Designing an antibody against an acyl carrier protein

The surface this antibody covers is a mostly helical patch on an acyl carrier protein from unclassified Lachnospiraceae. It has a hydrophobic middle, acidic side chains at either end and an arginine alongside.

Target sequence: MEEEILRQIIAEVMKVDPREIDEDTTLIEDLGADSLDIMRIIINIEERFSLKLPGNAVNELLTPADAIKMIKKVKKA

Starting antibody Fv: VH: EVQLVESGGGLVQPGGSLRLSCAASGFTIDKDLTHWVRQAPGKGLEWVAYILAYLSITYYADSVKGRFTISADTSKNTAYLQMNSLRAEDTAVYYCARFSLLYSEDTPDGLDYWGQGTLVTVSS VL: DIQMTQSPSSLSASVGDRVTITCRASQSIRYRLAWYQQKPGKAPKLLIYSASSLQSGVPSRFSGSGSGTDFTLTISSLQPEDFATYYCQQYKADSSIFGQGTKVEIK

This is the structural model for those sequences.
Amino acid sequence: MEEEILRQIIAEVMKVDPREIDEDTTLIEDLGADSLDIMRIIINIEERFSLKLPGNAVNELLTPADAIKMIKKVKKA
Amino acid sequence: EVQLVESGGGLVQPGGSLRLSCAASGFTIDKDLTHWVRQAPGKGLEWVAYILAYLSITYYADSVKGRFTISADTSKNTAYLQMNSLRAEDTAVYYCARFSLLYSEDTPDGLDYWGQGTLVTVSS
Amino acid sequence: DIQMTQSPSSLSASVGDRVTITCRASQSIRYRLAWYQQKPGKAPKLLIYSASSLQSGVPSRFSGSGSGTDFTLTISSLQPEDFATYYCQQYKADSSIFGQGTKVEIK
């Protein structure tokens, strides 16, 4: 499932337990992600799902729910 | 094998310009950070800039903002540092180095491969 | 910007000595600290990343510790090939800053 894979990616990058992440957890405010963490999450989503996210993903990826919407939108296109 | 090779260094007058190249082999530069780090003679390391070409992201040290531009040509697997308005204090060996972004847990968080450097001398 | 203060600036030691080098950040950088070794005329070499993780191929006599603002590189038993200059580097946020370096010289 996309949600479970995504949670694992975020947990690996942020070095937190995946169970601490829900769909509305903010990457920056709740997890303390900086721009390097966001770049890593984006690159690893693209590699794991074999897809390319939109060019503005760095600025619009705030929560796992946001990432899931992007992934599903790209998969339908 | 992973290699980075800098080129383009030389002697230049103050106010002049120079373009450095960082040719990569053994990996593709587009999804990693490519850094430039310099070292003035007898001094420590000073970070200059990095680029993530894939996302068009660049960052610069305050000492070079507005004068230096980092770029990449992914079709040539090469990063560049365009240096304008050069000053005597820009005299240094310039290294390029890789920071890998792919696979976070077992991947080093650091500049794991470096070139051997190219000397830039800014002197009248 | 985050300032990095490395100490001492130089030290003299003998083969077999335990050597400690410290690096202090002006604000928390969590675990975002790397250590490098540089020998004269050579590019730096990554030793430690994420404060305490040993880079592949680096001897186990090297170790790193600390988090937040205070970090330490330890060489448990100094070898002849370890006489070099050591740098810490913070890589939190959208910039990167090196410490001033610590030169380890033969006594």

All structures and binding changes here are computer predictions, not laboratory measurements. Antibody residues are marked HC (heavy chain) or LC (light chain), unmarked residues belong to the target, and numbering is sequential along each chain.

At the start, HC L52, HC L55 and HC I57 surround M39, while HC F99 lies against L36 and R40. Salt bridges join HC K31 to E47, HC D109 to R40, and LC R32 to D34 and D37.

Problem: Would the HC L33R/LC R32T variant outcompete the starting design for the target?

Solution: No, it is predicted to lose. LC T32 is short and neutral, so the salt bridges to D34 and D37 disappear. HC R33 gains contact with L36 but brings charge to a hydrophobic spot. Either substitution could be responsible.

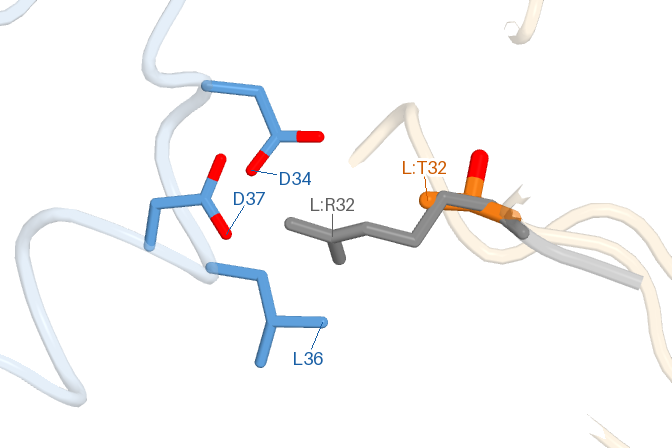
LC R32T near D34, L36 and D37, with the old side chain gray, the new one orange and target residues blue. Each close-up shows one of several predicted models, with close polar atoms joined by dashes; the text counts only contacts that most of the models share.

Problem: Would HC L102F/LC D94L bind more weakly than the starting design, or more strongly?

Solution: More weakly, by prediction. HC F102 reaches I43 as well as E47, and LC L94 finds L36 and M39, where the aspartate had no stable partner. These added contacts do not explain the decline.

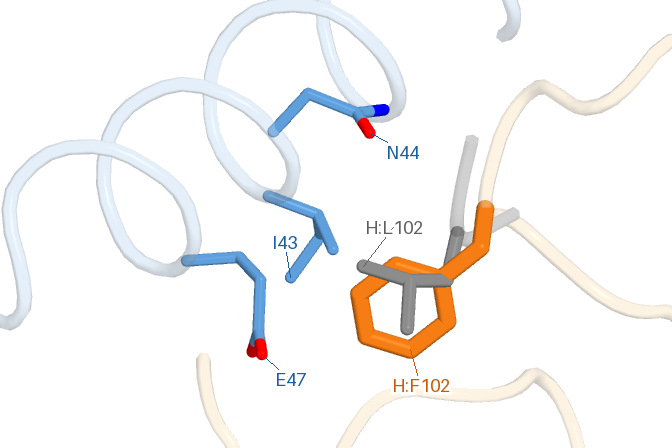
HC L102F with I43, N44 and E47.

Problem: Briefly, what does HC L101S/LC R32K do to binding?

Solution: Essentially nothing is expected to change. HC S101 stops leaning on R40 but retains the hydrogen bond to N44, which uses its backbone. LC K32 leaves L36 yet still pairs with D34 and D37, suggesting that charge is what counts there.

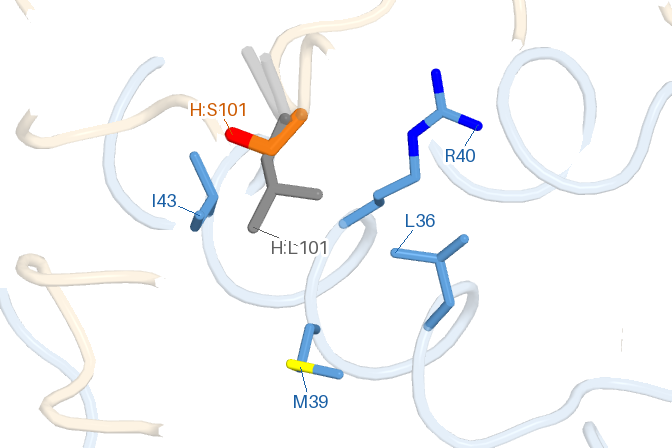
HC L101S with L36, M39, R40 and I43.

Problem: Up, down or flat: where does binding go after HC I57L/HC E105W?

Solution: Flat, as modelled. Leucine at HC 57 meets M39 as the similarly hydrophobic isoleucine does, and HC 105 has no lasting target contact in either form. The starting design stays.

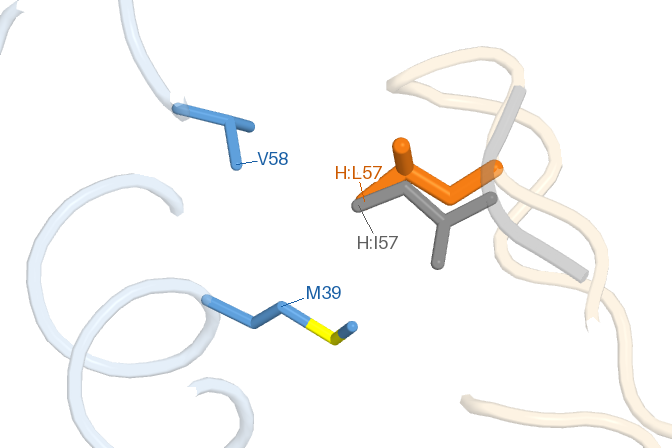
HC I57L with M39 and V58.

Problem: Would HC Y103D/LC Y31Q outcompete the starting design?

Solution: Yes, it is predicted to, and it becomes the best design so far. The local contacts do not explain why: HC D103 loses a backbone hydrogen bond to N44 and sits near the like-charged E12, while LC Q31 lets go of K15. The benefit may lie elsewhere, as LC Y91 meets L36 and hydrogen bonds form from LC R30 to G32 and from HC Y54 to K52.

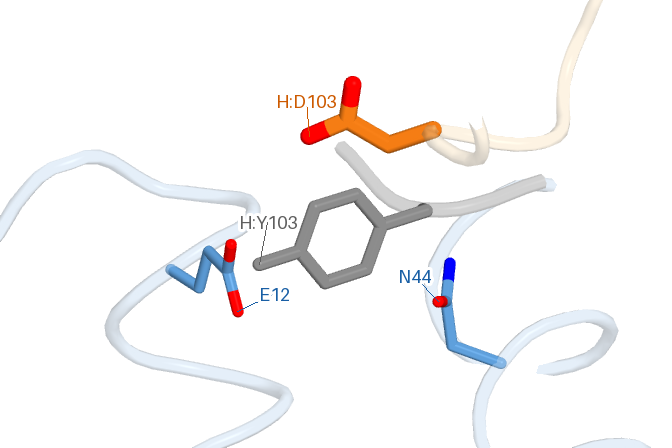
HC Y103D with E12 and N44.

Problem: Would HC L33W/HC Y54F bind more weakly than this new best design, or more strongly?

Solution: Much more weakly, the prediction says. HC F54 still rests against I43 and E46 but lacks the hydroxyl, and the hydrogen bonds to E46 and K52 vanish. HC 33, which only grazed M39, now sets a bulky ring against L36. Lost polar bonds and crowding are both plausible causes.

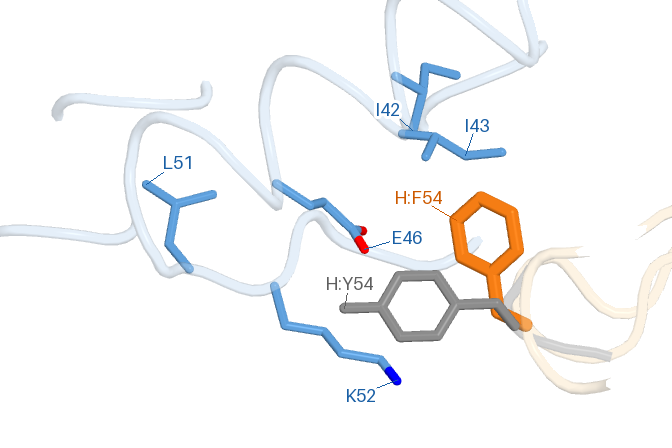
HC Y54F with I42, I43, E46, L51 and K52.

Problem: In short, how does HC L33W/LC R32S affect binding?

Solution: It severely impairs predicted binding. No reliable bound arrangement emerges, so the new contacts are unknown. Serine presumably cannot replace the salt bridges of LC R32, though HC W33 is again a suspect.

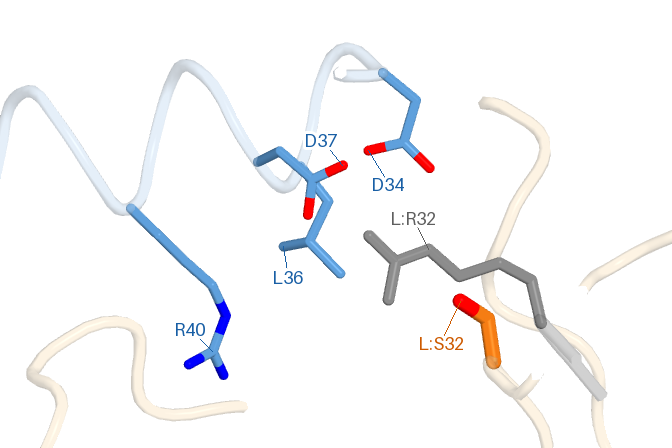
LC R32S with D34, L36, D37 and R40.

Problem: Is binding up, down or flat after HC F99P/HC D109S?

Solution: Far down, by prediction, and the antibody cannot be placed with confidence. The variant removes the ring that covers L36 and the carboxylate that pairs with R40. Proline may also distort the loop.

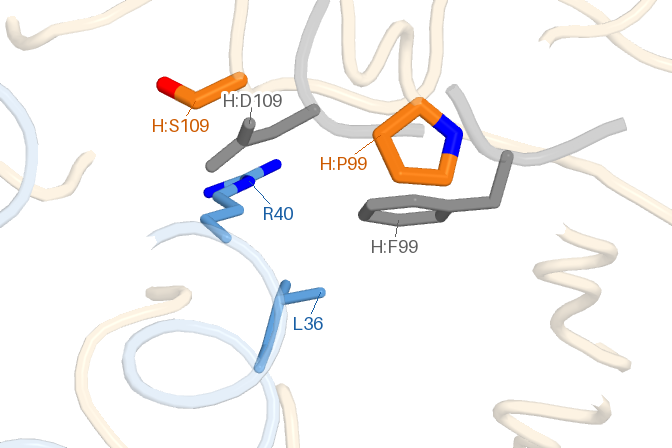
HC F99P/HC D109S with L36 and R40.

Problem: Would LC R30Y/LC R32K beat the best design so far to the target?

Solution: No, it is expected to lose. LC Y30 gives up the hydrogen bond to the G32 backbone. LC K32 holds D34 and D37, but both it and LC Y91 part from L36. Since this lysine was tolerated in another pairing, suspicion leans toward the tyrosine substitution, without proof.

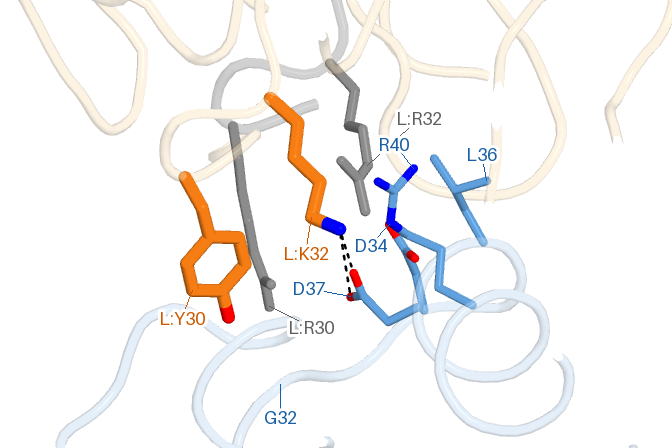
LC R30Y/LC R32K with G32, D34, L36, D37 and R40.

Problem: Would HC K31E/HC F99W make binding weaker or stronger?

Solution: Weaker, as computed. Reversing the charge at HC 31 trades a salt bridge with E47 for contact with I43, probably a poor exchange at this acidic end. HC W99 still covers L36, but LC R32 no longer does, so the larger ring may contribute.

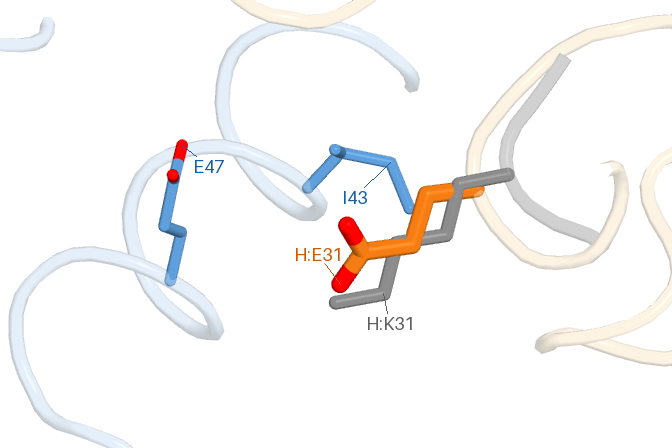
HC K31E with I43 and E47.

Problem: Briefly, what does LC R30Q/LC R32A mean for binding?

Solution: A large predicted loss. LC Q30 merely brushes L31 and G32, without the hydrogen bond, and LC A32 abandons D34, D37 and L36. Regained heavy-chain bonds to N44 do not compensate. Once more, a decline accompanies removal of the positive charge at LC 32.

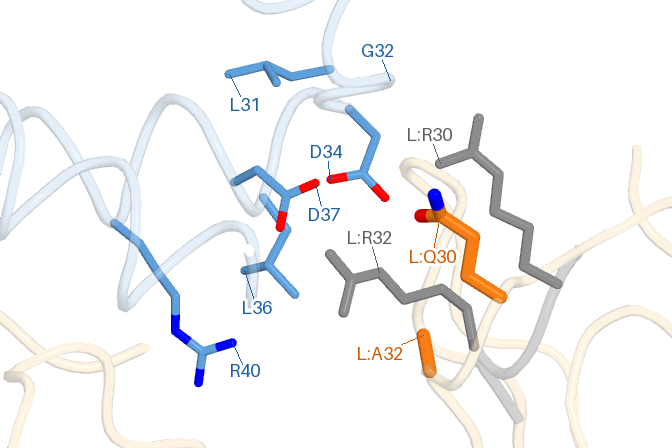
LC R30Q/LC R32A with L31, G32, D34, L36, D37 and R40.

Problem: Up, down or flat: binding after HC D103H/LC R30T?

Solution: Flat, in the prediction. HC H103 lies against E12 without the charge conflict and recovers the backbone bond to N44. Meanwhile LC T30 loses G32, and HC Y54 loses its hydrogen bond to E46. Gains and losses may cancel, or each may matter little.

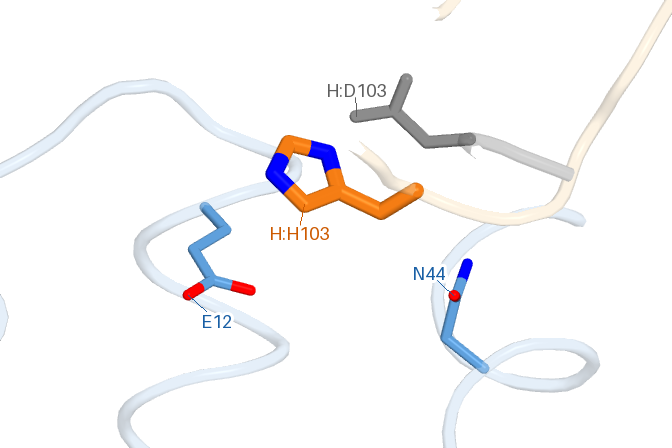
HC D103H with E12 and N44.

Problem: Would HC F99I/LC D94R outcompete the best design so far?

Solution: No, it is predicted to fall behind. HC I99 leaves L36 and only skims R40, while LC R94 touches S35 without the hydrogen bond that aspartate makes. Either loss could matter.

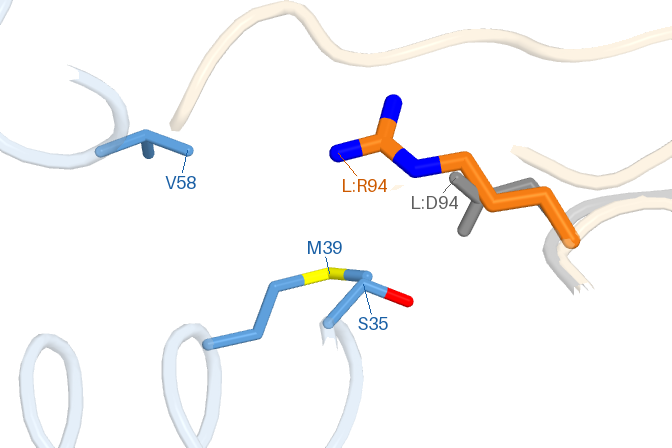
LC D94R with S35, M39 and V58.

Problem: Would HC L52I/HC F99M hold the target more loosely or more tightly?

Solution: More loosely, as modelled. HC I52 stays on M39, though HC Y50 slips off it, and HC M99 loses L36. Alongside the previous variant, this suggests that hydrophobicity alone is insufficient at HC 99, where a ring reaches L36 better.

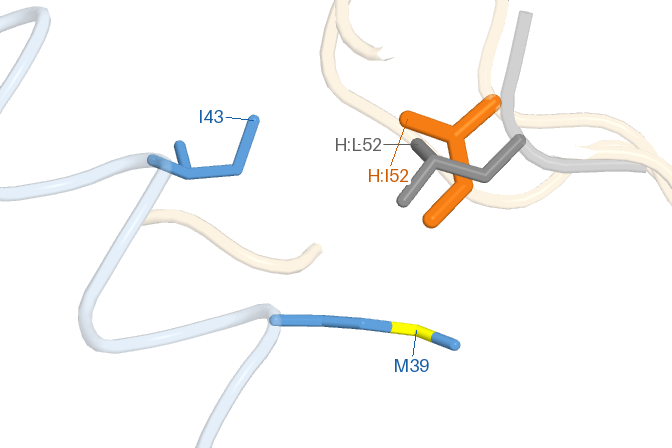
HC L52I with M39 and I43.

Problem: In brief, how does binding respond to HC Y50L/HC I57E?

Solution: It is expected to suffer. The shorter HC L50 no longer reaches M39. HC E57 still does, but offers a carboxylate to a nonpolar side chain, which is probably a poor match.

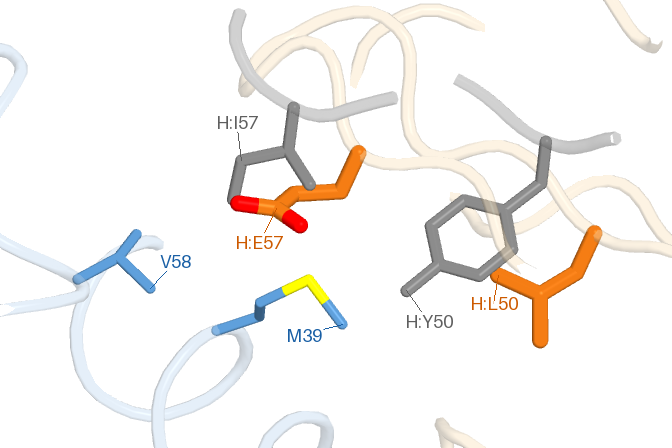
HC Y50L/HC I57E with M39 and V58.

Problem: Does binding go up, go down or stay flat with HC L33P/HC L55A?

Solution: Predicted binding goes sharply down. Alanine at HC 55 loses the leucine's hydrophobic contact with I42. HC P33 gives up only a glancing touch on M39, but proline may disturb the backbone, and HC Y50 also leaves M39. The effects cannot be separated.

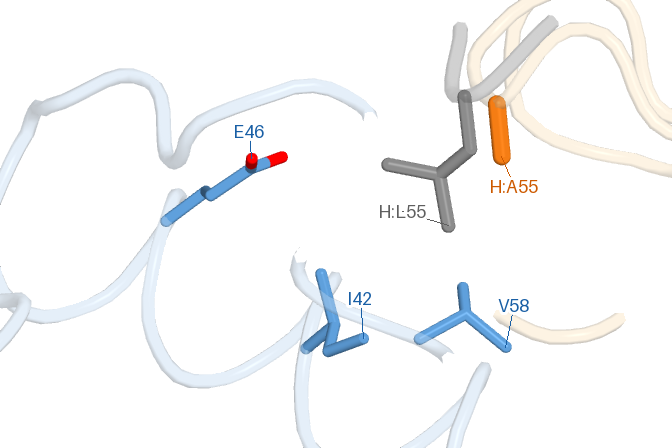
HC L55A with I42, E46 and V58.

Problem: Would HC Y54R/LC Q31Y outcompete the best design so far?

Solution: Yes, it is predicted to win, and both substitutions are carried forward. HC R54 preserves the contacts with I43 and E46 and replaces the hydrogen bond to E46 with a salt bridge. Backbone bonds from HC L101 and HC D103 to N44 also return. The restored LC Y31 makes no persistent contact, so the arginine is the likelier cause, although it is not tested alone.

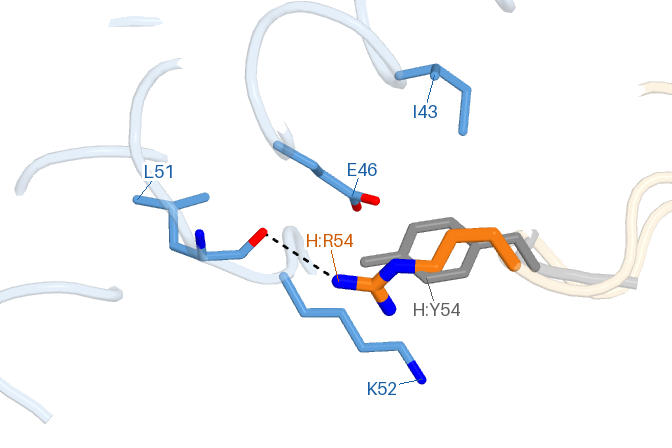
HC Y54R with I43, E46, L51 and K52.

Problem: Would HC I57N/HC F99G bind more weakly than that design, or more strongly?

Solution: More weakly, by prediction. Glycine leaves HC 99 with no side chain for L36, and LC Y91 loses that contact too. HC N57 remains beside M39 but is more polar. New bonds elsewhere, including a salt bridge from LC R30 to D37, apparently fail to make up the difference.

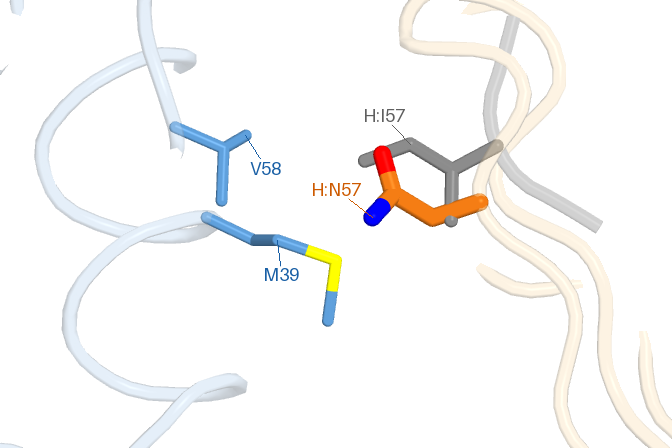
HC I57N with M39 and V58.

The best design overall is HC Y54R/HC Y103D, with LC 31 back at its original tyrosine. It is predicted to bind far better than the start, with moderate confidence in the modelled interface.

Final sequence: VH: EVQLVESGGGLVQPGGSLRLSCAASGFTIDKDLTHWVRQAPGKGLEWVAYILARLSITYYADSVKGRFTISADTSKNTAYLQMNSLRAEDTAVYYCARFSLLDSEDTPDGLDYWGQGTLVTVSS VL: DIQMTQSPSSLSASVGDRVTITCRASQSIRYRLAWYQQKPGKAPKLLIYSASSLQSGVPSRFSGSGSGTDFTLTISSLQPEDFATYYCQQYKADSSIFGQGTKVEIK

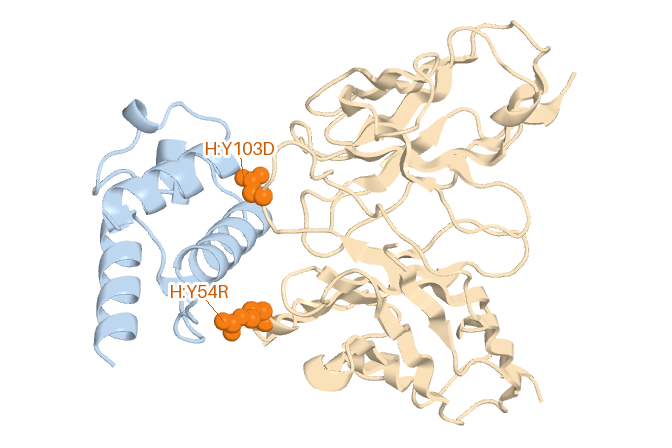
The final complex, with the target pale blue, the antibody pale orange and the side chains changed by HC Y54R/HC Y103D as orange spheres.

What does this target want from a binder? Because substitutions come in pairs, the answer is an inference, but the predictions favor positive side chains facing its acidic ends: arginine or perhaps lysine at LC 32 for D34 and D37, arginine at HC 54 for E46, and lysine at HC 31 for E47. They also favor keeping HC D109 opposite R40 and LC D94 beside S35.

For the hydrophobic middle, they favor phenylalanine at HC 99 over L36, and leucine or isoleucine around M39, I42 and I43, as supplied by HC L52, HC L55 and HC I57. They argue against a neutral LC 32, acids at HC 31 or HC 57, shrinking HC 55, replacing HC F99, and arginine, tryptophan or proline at HC 33.